A methionine on one helix of the target, the HTH-type transcriptional regulator PecS from Actinomycetes, lies at the center of the site considered here. Its flexible, nonpolar side chain is surrounded by residues of a minibinder 64 residues long. All structures described are computer models, and every effect on binding is predicted from them rather than measured.

The target sequence: MLRVMTDEAQPRWLDDDQRRTWMTLIGLMARLPAALDVQLQRDAQLTHFEYQVLAGLSMAPEHTLRMSALAAFCEGSLPRLSQVVTRLEKRGWVRRTPDPADGRYTLAVLTDSGWQKVVETAPGHVAEVQRLIFDPLTRAQQRHLRDIGRRIVRTIDPDDPCLTDDPD

The starting binder: MKETAKKLIKIFERNNPYMRKFKSMDDFIKALEEAGDPDAKELKEIRKTNPLLFVRIAYVYFFH

The predicted pose of the binder on its target:
């Protein structure tokens, strides 16, 4: 009895099937973002993060978001976003301005040149998304991937409003 | 919040591929408004009140 009180429970180690699946998932998480970056850098001289900044701004009213909202969209920190926006400003695609409603906040604004960059970049990018992800999968596998992703992300962030169930 | 996301997705899906004809989200919303489509008012409201949610979903539906 005394030794049982000091006998630490072993963690629930993965079994061999789980380890094979985990190894595949790690490989996917590492390689897929890098592949999207390679395509955008080759074809548009943008990183994926930079493309998301430009494209996200283009969906906002007046092509404008507060820097904090833009950082949330891009899943990045405000310091990382600020460094990226500095580079995009130098290229003439984004500008920053104090929010006229409240000067404590900074707005990021997509320029006309930045908009044109998004328009010319999007077709090649979606073609690469098709090539890398959807072309190698059957329709059933695509539905399973959506379900798998939804279940795992819901465990991580159960309140994410973008995770919707399939229609009944 | 999840209900707003579902509503927005339904609007985008019922307007594809027509939405693809427009170069900007603003042009698309304006065309709906000029046609008297009640989706225009709904899109404008969601975009104003929850711009982060709007951008997250619109980015996918407009550029992919």

That methionine is M59, and the binder meets it with M25 from helix 2 and with V55, A58, F62 and F63 from helix 4. Helix 4 also covers target F73, while the binder's N-terminal end rests against a target loop bearing P161 and T164. Each mutant is made from, and compared with, the incumbent, meaning the best design so far.

When introduced into this binder, K to I at position 2 is predicted to impair binding. The lysine, in helix 1, lies against target P161 and hydrogen-bonds to the backbone of target P158. Isoleucine keeps the proline contact and removes a positive charge near target R154, but it cannot donate the hydrogen bond, which may matter more in this pose.

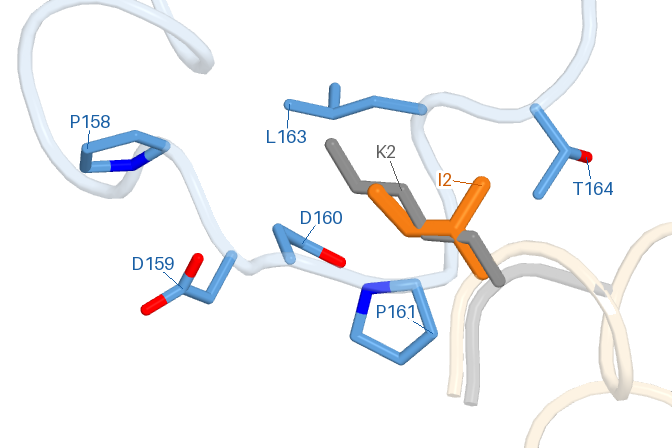
K to I at position 2, with the old side chain gray, the new one orange, and target residues, including P158 and P161, blue. Each close-up shows one of several predicted models, with close polar atoms joined by dashes; a bond that most other predictions lack is treated as absent in the text.

In terms of predicted binding, H to L at position 64 makes the binder inferior to the incumbent. Either side chain at this C-terminal position touches target V126, so leucine finds no new partner, and neighboring binder F63 loses contact with target A55. Greater hydrophobicity alone is apparently not enough here.

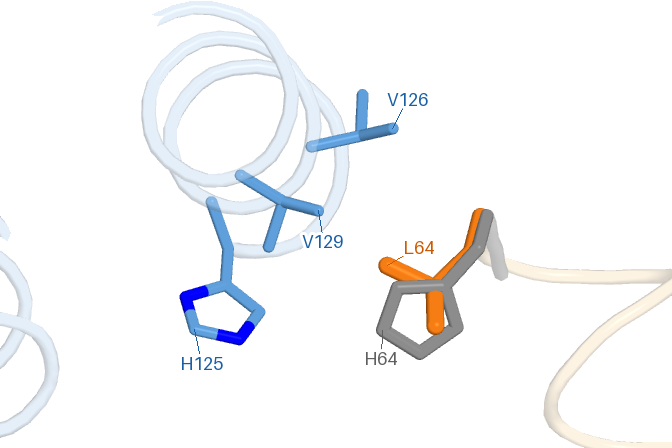
H to L at position 64, beside target H125, V126 and V129.

In the mutant with P to E at position 17, the modelled interaction is strengthened, and this design becomes the incumbent. The contacts do not explain why: neither residue has a steady partner on the target, and binder R56 loses its salt bridge to target E75. Replacing a proline in helix 1 may benefit the binder's own fold.

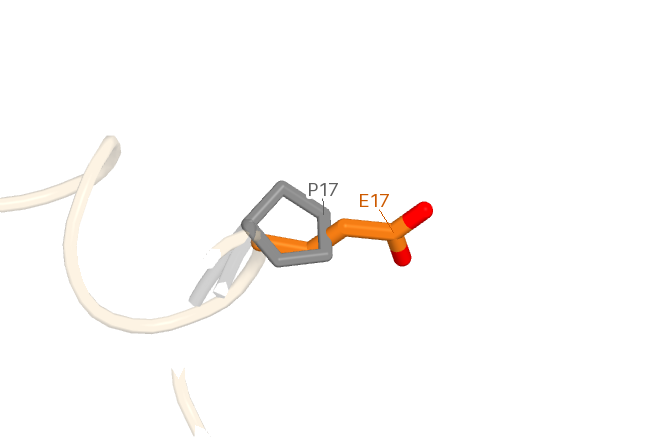
P to E at position 17, with no target residue near enough to be drawn.

Once M to V at position 25 is made, the binder is expected to grip the target about as tightly as the incumbent does. The shorter valine still reaches target M59, which may be sufficient, and binder D26 gains a hydrogen bond to target H63. The swap is not carried forward.

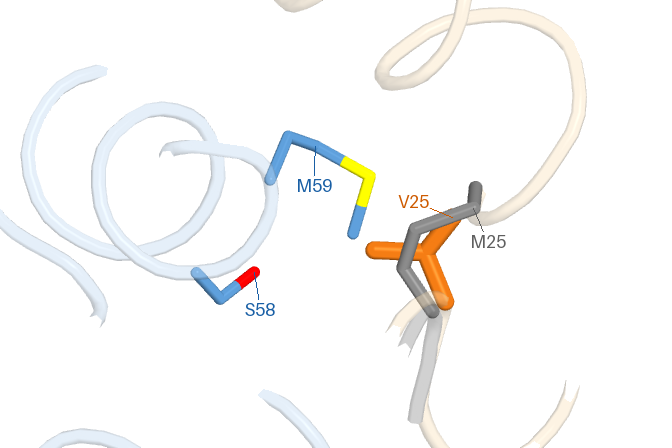
M to V at position 25, beside target S58 and M59.

If the binder takes on R to F at position 47, T to K at 49, V to A at 55 and F to R at 62, its predicted engagement is preserved, and the incumbent stays. In helix 3, F47 trades hydrogen bonds to the target backbone for packing against target A60 and P61, while K49 has no steady partner. The new alanine loses target G56 and A60, but R62 still touches target M59, and binder K23 gains a salt bridge to target D112. Gains and losses may cancel.

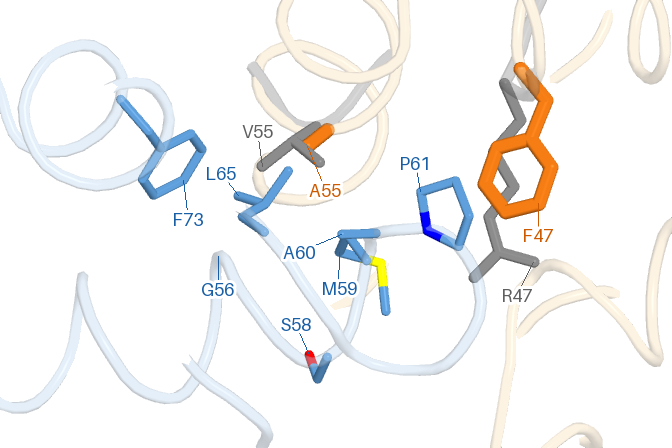
V to A at position 55 and R to F at 47, with target M59, A60, P61 and F73.

Together, K to I at position 2, K to L at 6, R to L at 47 and V to F at 55 are expected to lower affinity sharply. Positions 2 and 47 give up their hydrogen bonds to the target backbone, and L6 only grazes target T164. The bulky F55 reaches target L65 but leaves G56. Lost polar anchors and crowding are both plausible causes.

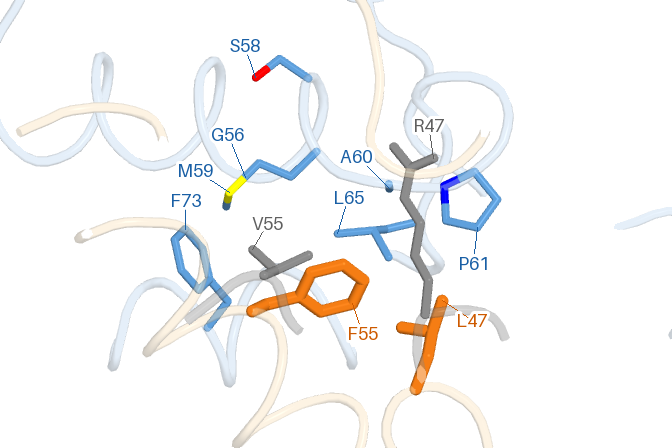
V to F at position 55 and R to L at 47, with target G56, M59, L65 and F73.

Introduced alone, R to K at position 56 has no appreciable effect on computed binding, and arginine is retained. Lysine loses the hydrogen bond to the backbone of target A72 but still lies along target F73 and C162. A long, positively charged side chain seems to serve with or without that bond.

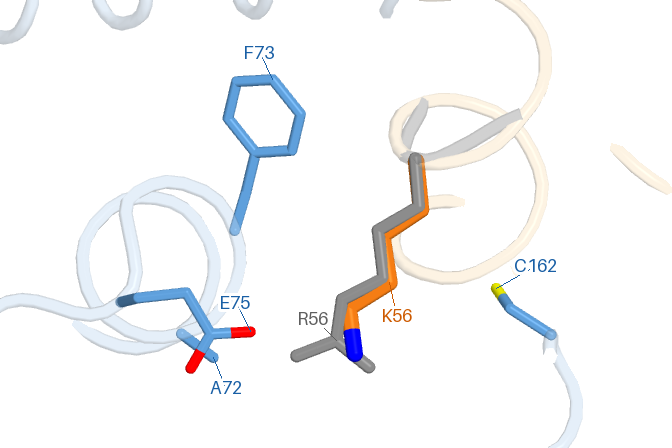
R to K at position 56, among target A72, F73, E75 and C162.

Combining D to Q at position 26, V to Q at 55, I to F at 57 and Y to V at 59 makes the binder far inferior to the incumbent in predicted binding. Q55 hydrogen-bonds to the backbone of target G56 but abandons target M59 and A60, and the smaller V59 no longer reaches target Q52. Q26 stays peripheral, while F57 settles against target C162. A polar amide in a nonpolar patch may be costly, though no swap is isolated.

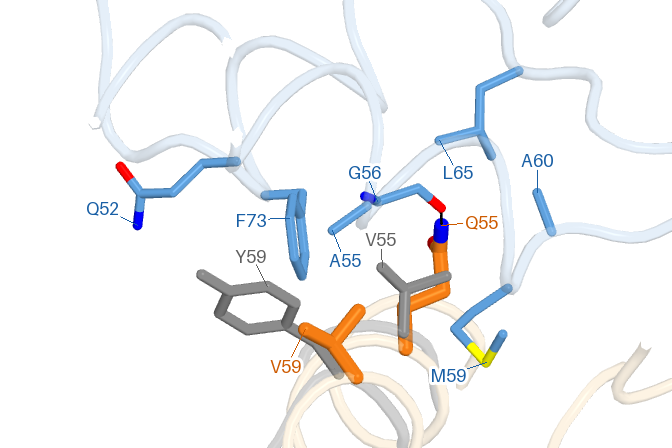
V to Q at position 55 and Y to V at 59, with target Q52, G56, M59 and F73.

In the mutant with R to F at position 47, P to T at 51, F to R at 62 and H to F at 64, the computed interaction is strengthened, and all four swaps pass into a new incumbent. F47 rests on target A60 and P61, and T51 makes firmer contact with P61 than proline does. R62 keeps target M59. Where histidine meets only target V126, F64 spreads across H125, V126 and V129. Broader nonpolar coverage is a reasonable explanation, but the credit belongs to the group.

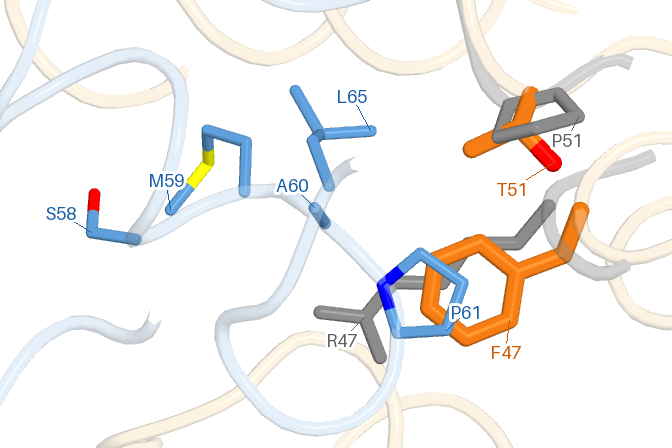
R to F at position 47 and P to T at 51, near target A60, P61 and L65.

Once K to E at position 2, K to H at 6, M to F at 25 and F to Y at 63 are made, the binder is predicted to hold the target much more loosely. E2 brings a negative charge close to target D165, H6 scarcely reaches target T164, and F25 stays on target M59. Y63 keeps the ring's contacts and adds a hydrogen bond to target S58. Charge repulsion and the cost of stripping water from the hydroxyl could both contribute.

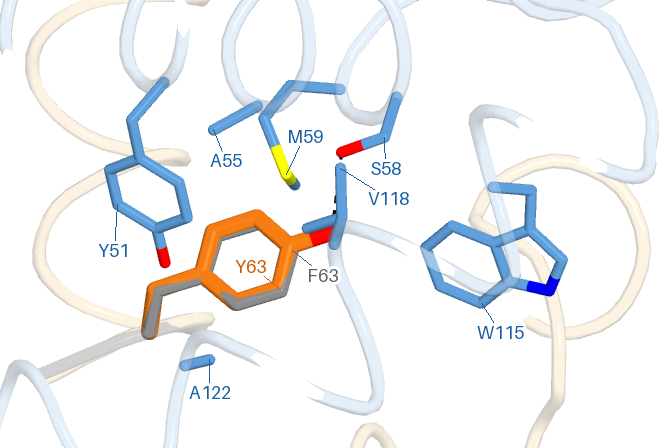
F to Y at position 63, among target A55, S58, M59, V118 and A122.

If the binder takes on M to Q at position 25, A to K at 35, F to Q at 47 and R to Y at 62, its modelled engagement is about the same, and none of the swaps is kept. Q25 still meets target M59, and K35 makes no steady contact. Q47 holds target P61 but loses A60, while Y62 adds target W115 to its M59 contact. These positions appear fairly tolerant, although opposing effects could be hidden.

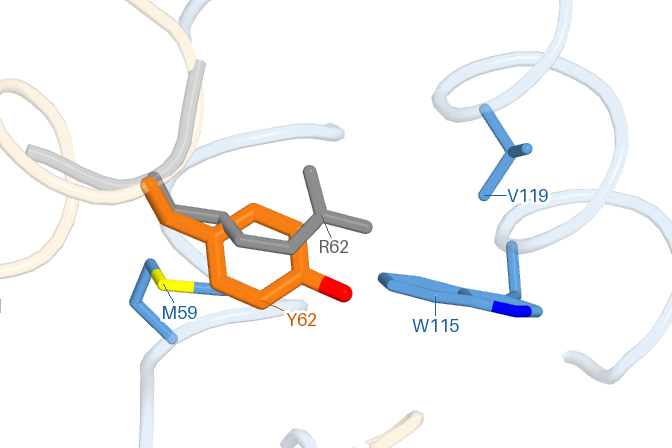
R to Y at position 62, beside target M59, W115 and V119.

The set of K to R at position 6, L to K at 52, R to K at 62 and F to Y at 63 is expected to lower affinity greatly. R6 gains hydrogen bonds to the target backbone and a salt bridge to target D168, K62 keeps target M59, and Y63 again bonds to target S58. However, K52 loses leucine's contact with target F73, and binder R56 loses its bond to target A72. The added polar contacts seem unable to repay the disturbance of nonpolar ones.

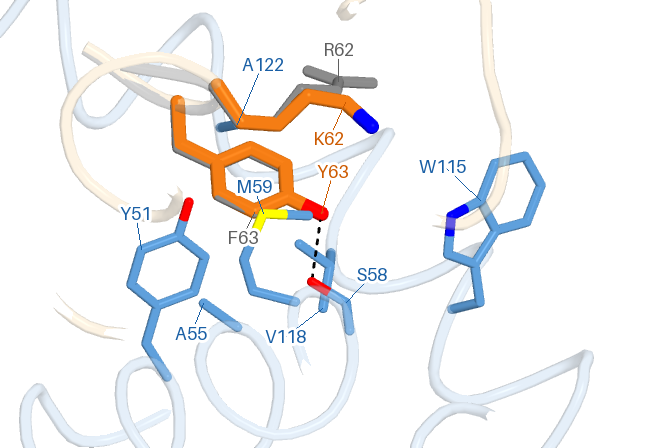
F to Y at position 63 and R to K at 62, with target S58, M59 and W115.

When introduced by itself, V to R at position 55 is predicted to impair binding severely. Valine fits against target G56, M59, A60 and F73. Arginine leaves G56 and A60 for L65, and binder F47 and T51 lose target A60 and P61, respectively. A long, charged side chain probably cannot fit this nonpolar spot without displacing its neighbors.

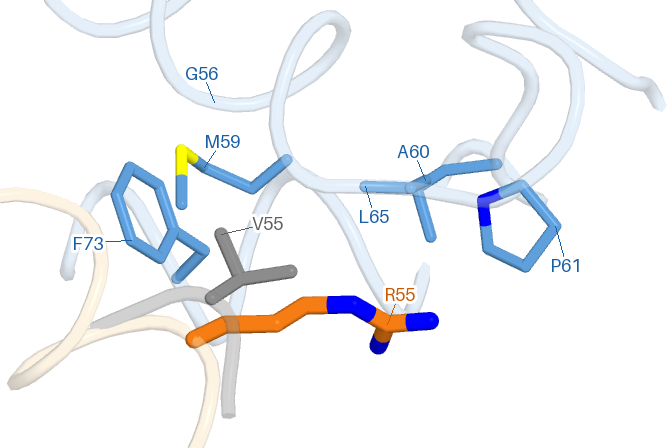
V to R at position 55, among target G56, M59, A60, L65 and F73.

As a predicted binder, the mutant with F to Y at position 54 is far inferior to the incumbent. Either ring merely brushes target M59, so direct contacts explain little. Elsewhere, binder V55 loses target M59 and binder T51 loses target P61, suggesting that the hydroxyl disturbs how helix 4 is seated.

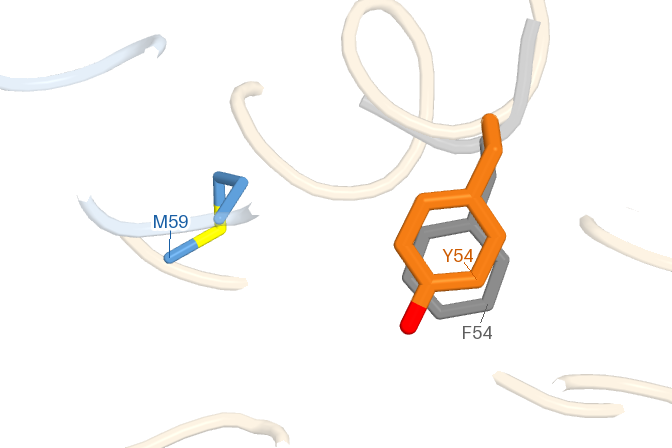
F to Y at position 54, near target M59.

With F to S at position 22, I to L at 57, R to Q at 62 and F to R at 64, the modelled interaction is greatly weakened. S22 and L57 lose faint contacts with target W115 and C162, respectively, while Q62 retains target M59. R64 has no steady hold on the target patch of H125, V126 and V129. Uncovering that patch is a likely contributor, though the other swaps may share the blame.

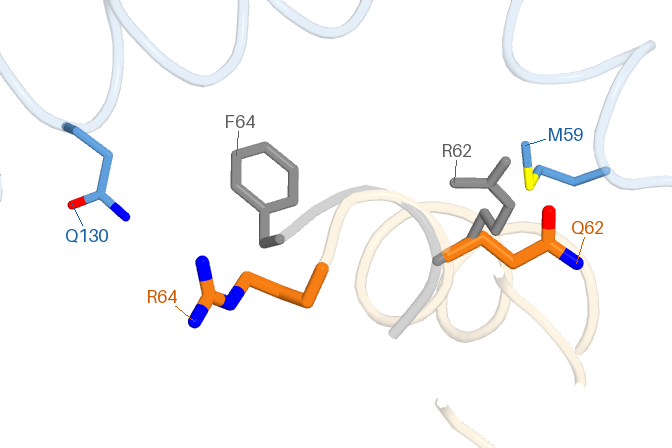
F to R at position 64 and R to Q at 62, with target M59 and Q130 and the old binder laid onto the new pose.

Once F to R at position 47, T to L at 51, R to K at 62 and F to H at 63 are made, the expected grip is looser. R47 loses target A60, L51 touches target P61 and L65, and K62 keeps target M59. H63 hydrogen-bonds to target S58 and meets W115 but gives up A55 and A122. Its smaller, more polar ring may fill this pocket less well.

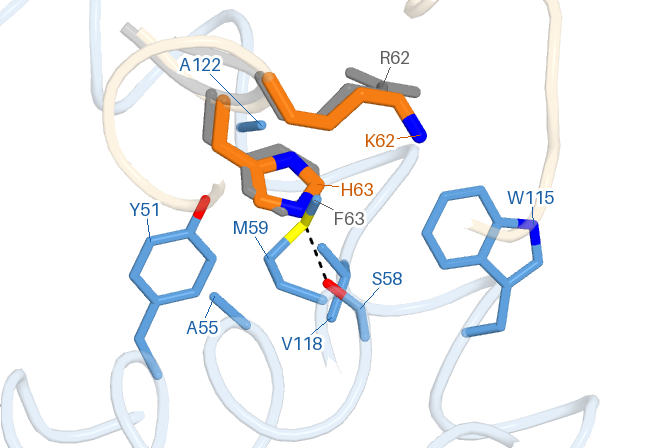
F to H at position 63 and R to K at 62, with target A55, S58, M59, W115 and A122.

If the binder takes on A to N at position 5, S to E at 24, V to P at 55 and R to L at 62, its predicted engagement is badly impaired. The mutant cannot be placed reliably on the target, so its contacts are unknown. Proline lacks a backbone amide hydrogen and could distort helix 4 at the center of the interface, but this is conjecture.

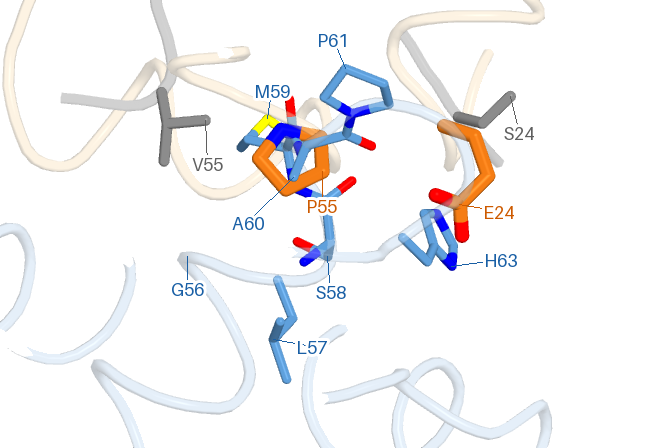
V to P at position 55 and S to E at 24, laid onto the earlier design's pose near target G56, M59, A60 and H63.

V to A at position 55, made alone, is expected to lower affinity. Alanine keeps target M59 and F73 but falls short of G56 and A60, presumably leaving a gap. The same swap appears in an earlier, neutral combination, where its companions may mask the cost.

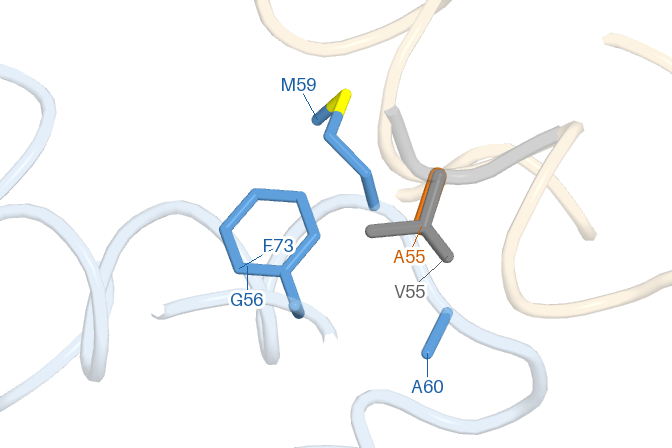
V to A at position 55, among target G56, M59, A60 and F73.

The best design overall carries P to E at position 17, R to F at 47, P to T at 51, F to R at 62 and H to F at 64. It is predicted to bind far better than the starting design, and its interface is modelled with confidence.

Its sequence: MKETAKKLIKIFERNNEYMRKFKSMDDFIKALEEAGDPDAKELKEIFKTNTLLFVRIAYVYRFF

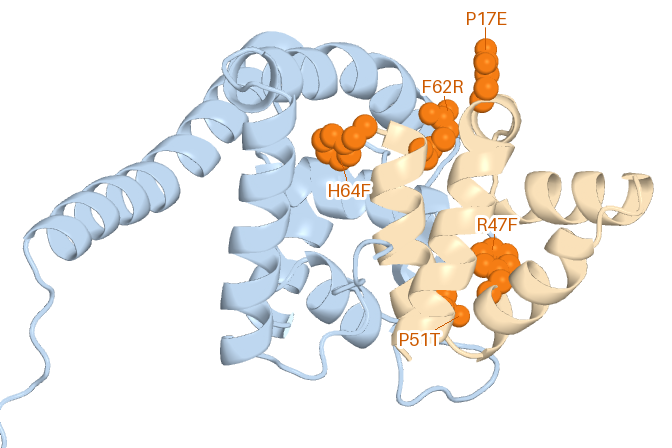
The whole final complex, with the target pale blue, the binder pale orange, and side chains that differ from the start as orange spheres.

For this target, the predictions favor a binder whose helix 4 presents closely fitting nonpolar groups to target M59 and F73. Binder position 55 is best served by compact, branched valine: alanine appears too small, and arginine fares much worse. Position 54 prefers phenylalanine to tyrosine despite hardly touching the target. On the less certain evidence of combined swaps, the binder should also keep L52 and Y59 against target F73, F63 among target A55, M59, V118 and A122, and F64 across target H125, V126 and V129.

Around this core, the favored design has F47 and T51 against target P61, and glutamate in place of proline at position 17, away from the interface. Binder positions 25 and 62 accept varied side chains that still reach target M59, and position 56 takes arginine or lysine. The predictions discourage charge, extra bulk or proline at position 55, and they give no support to trading well-fitted nonpolar side chains for additional hydrogen bonds.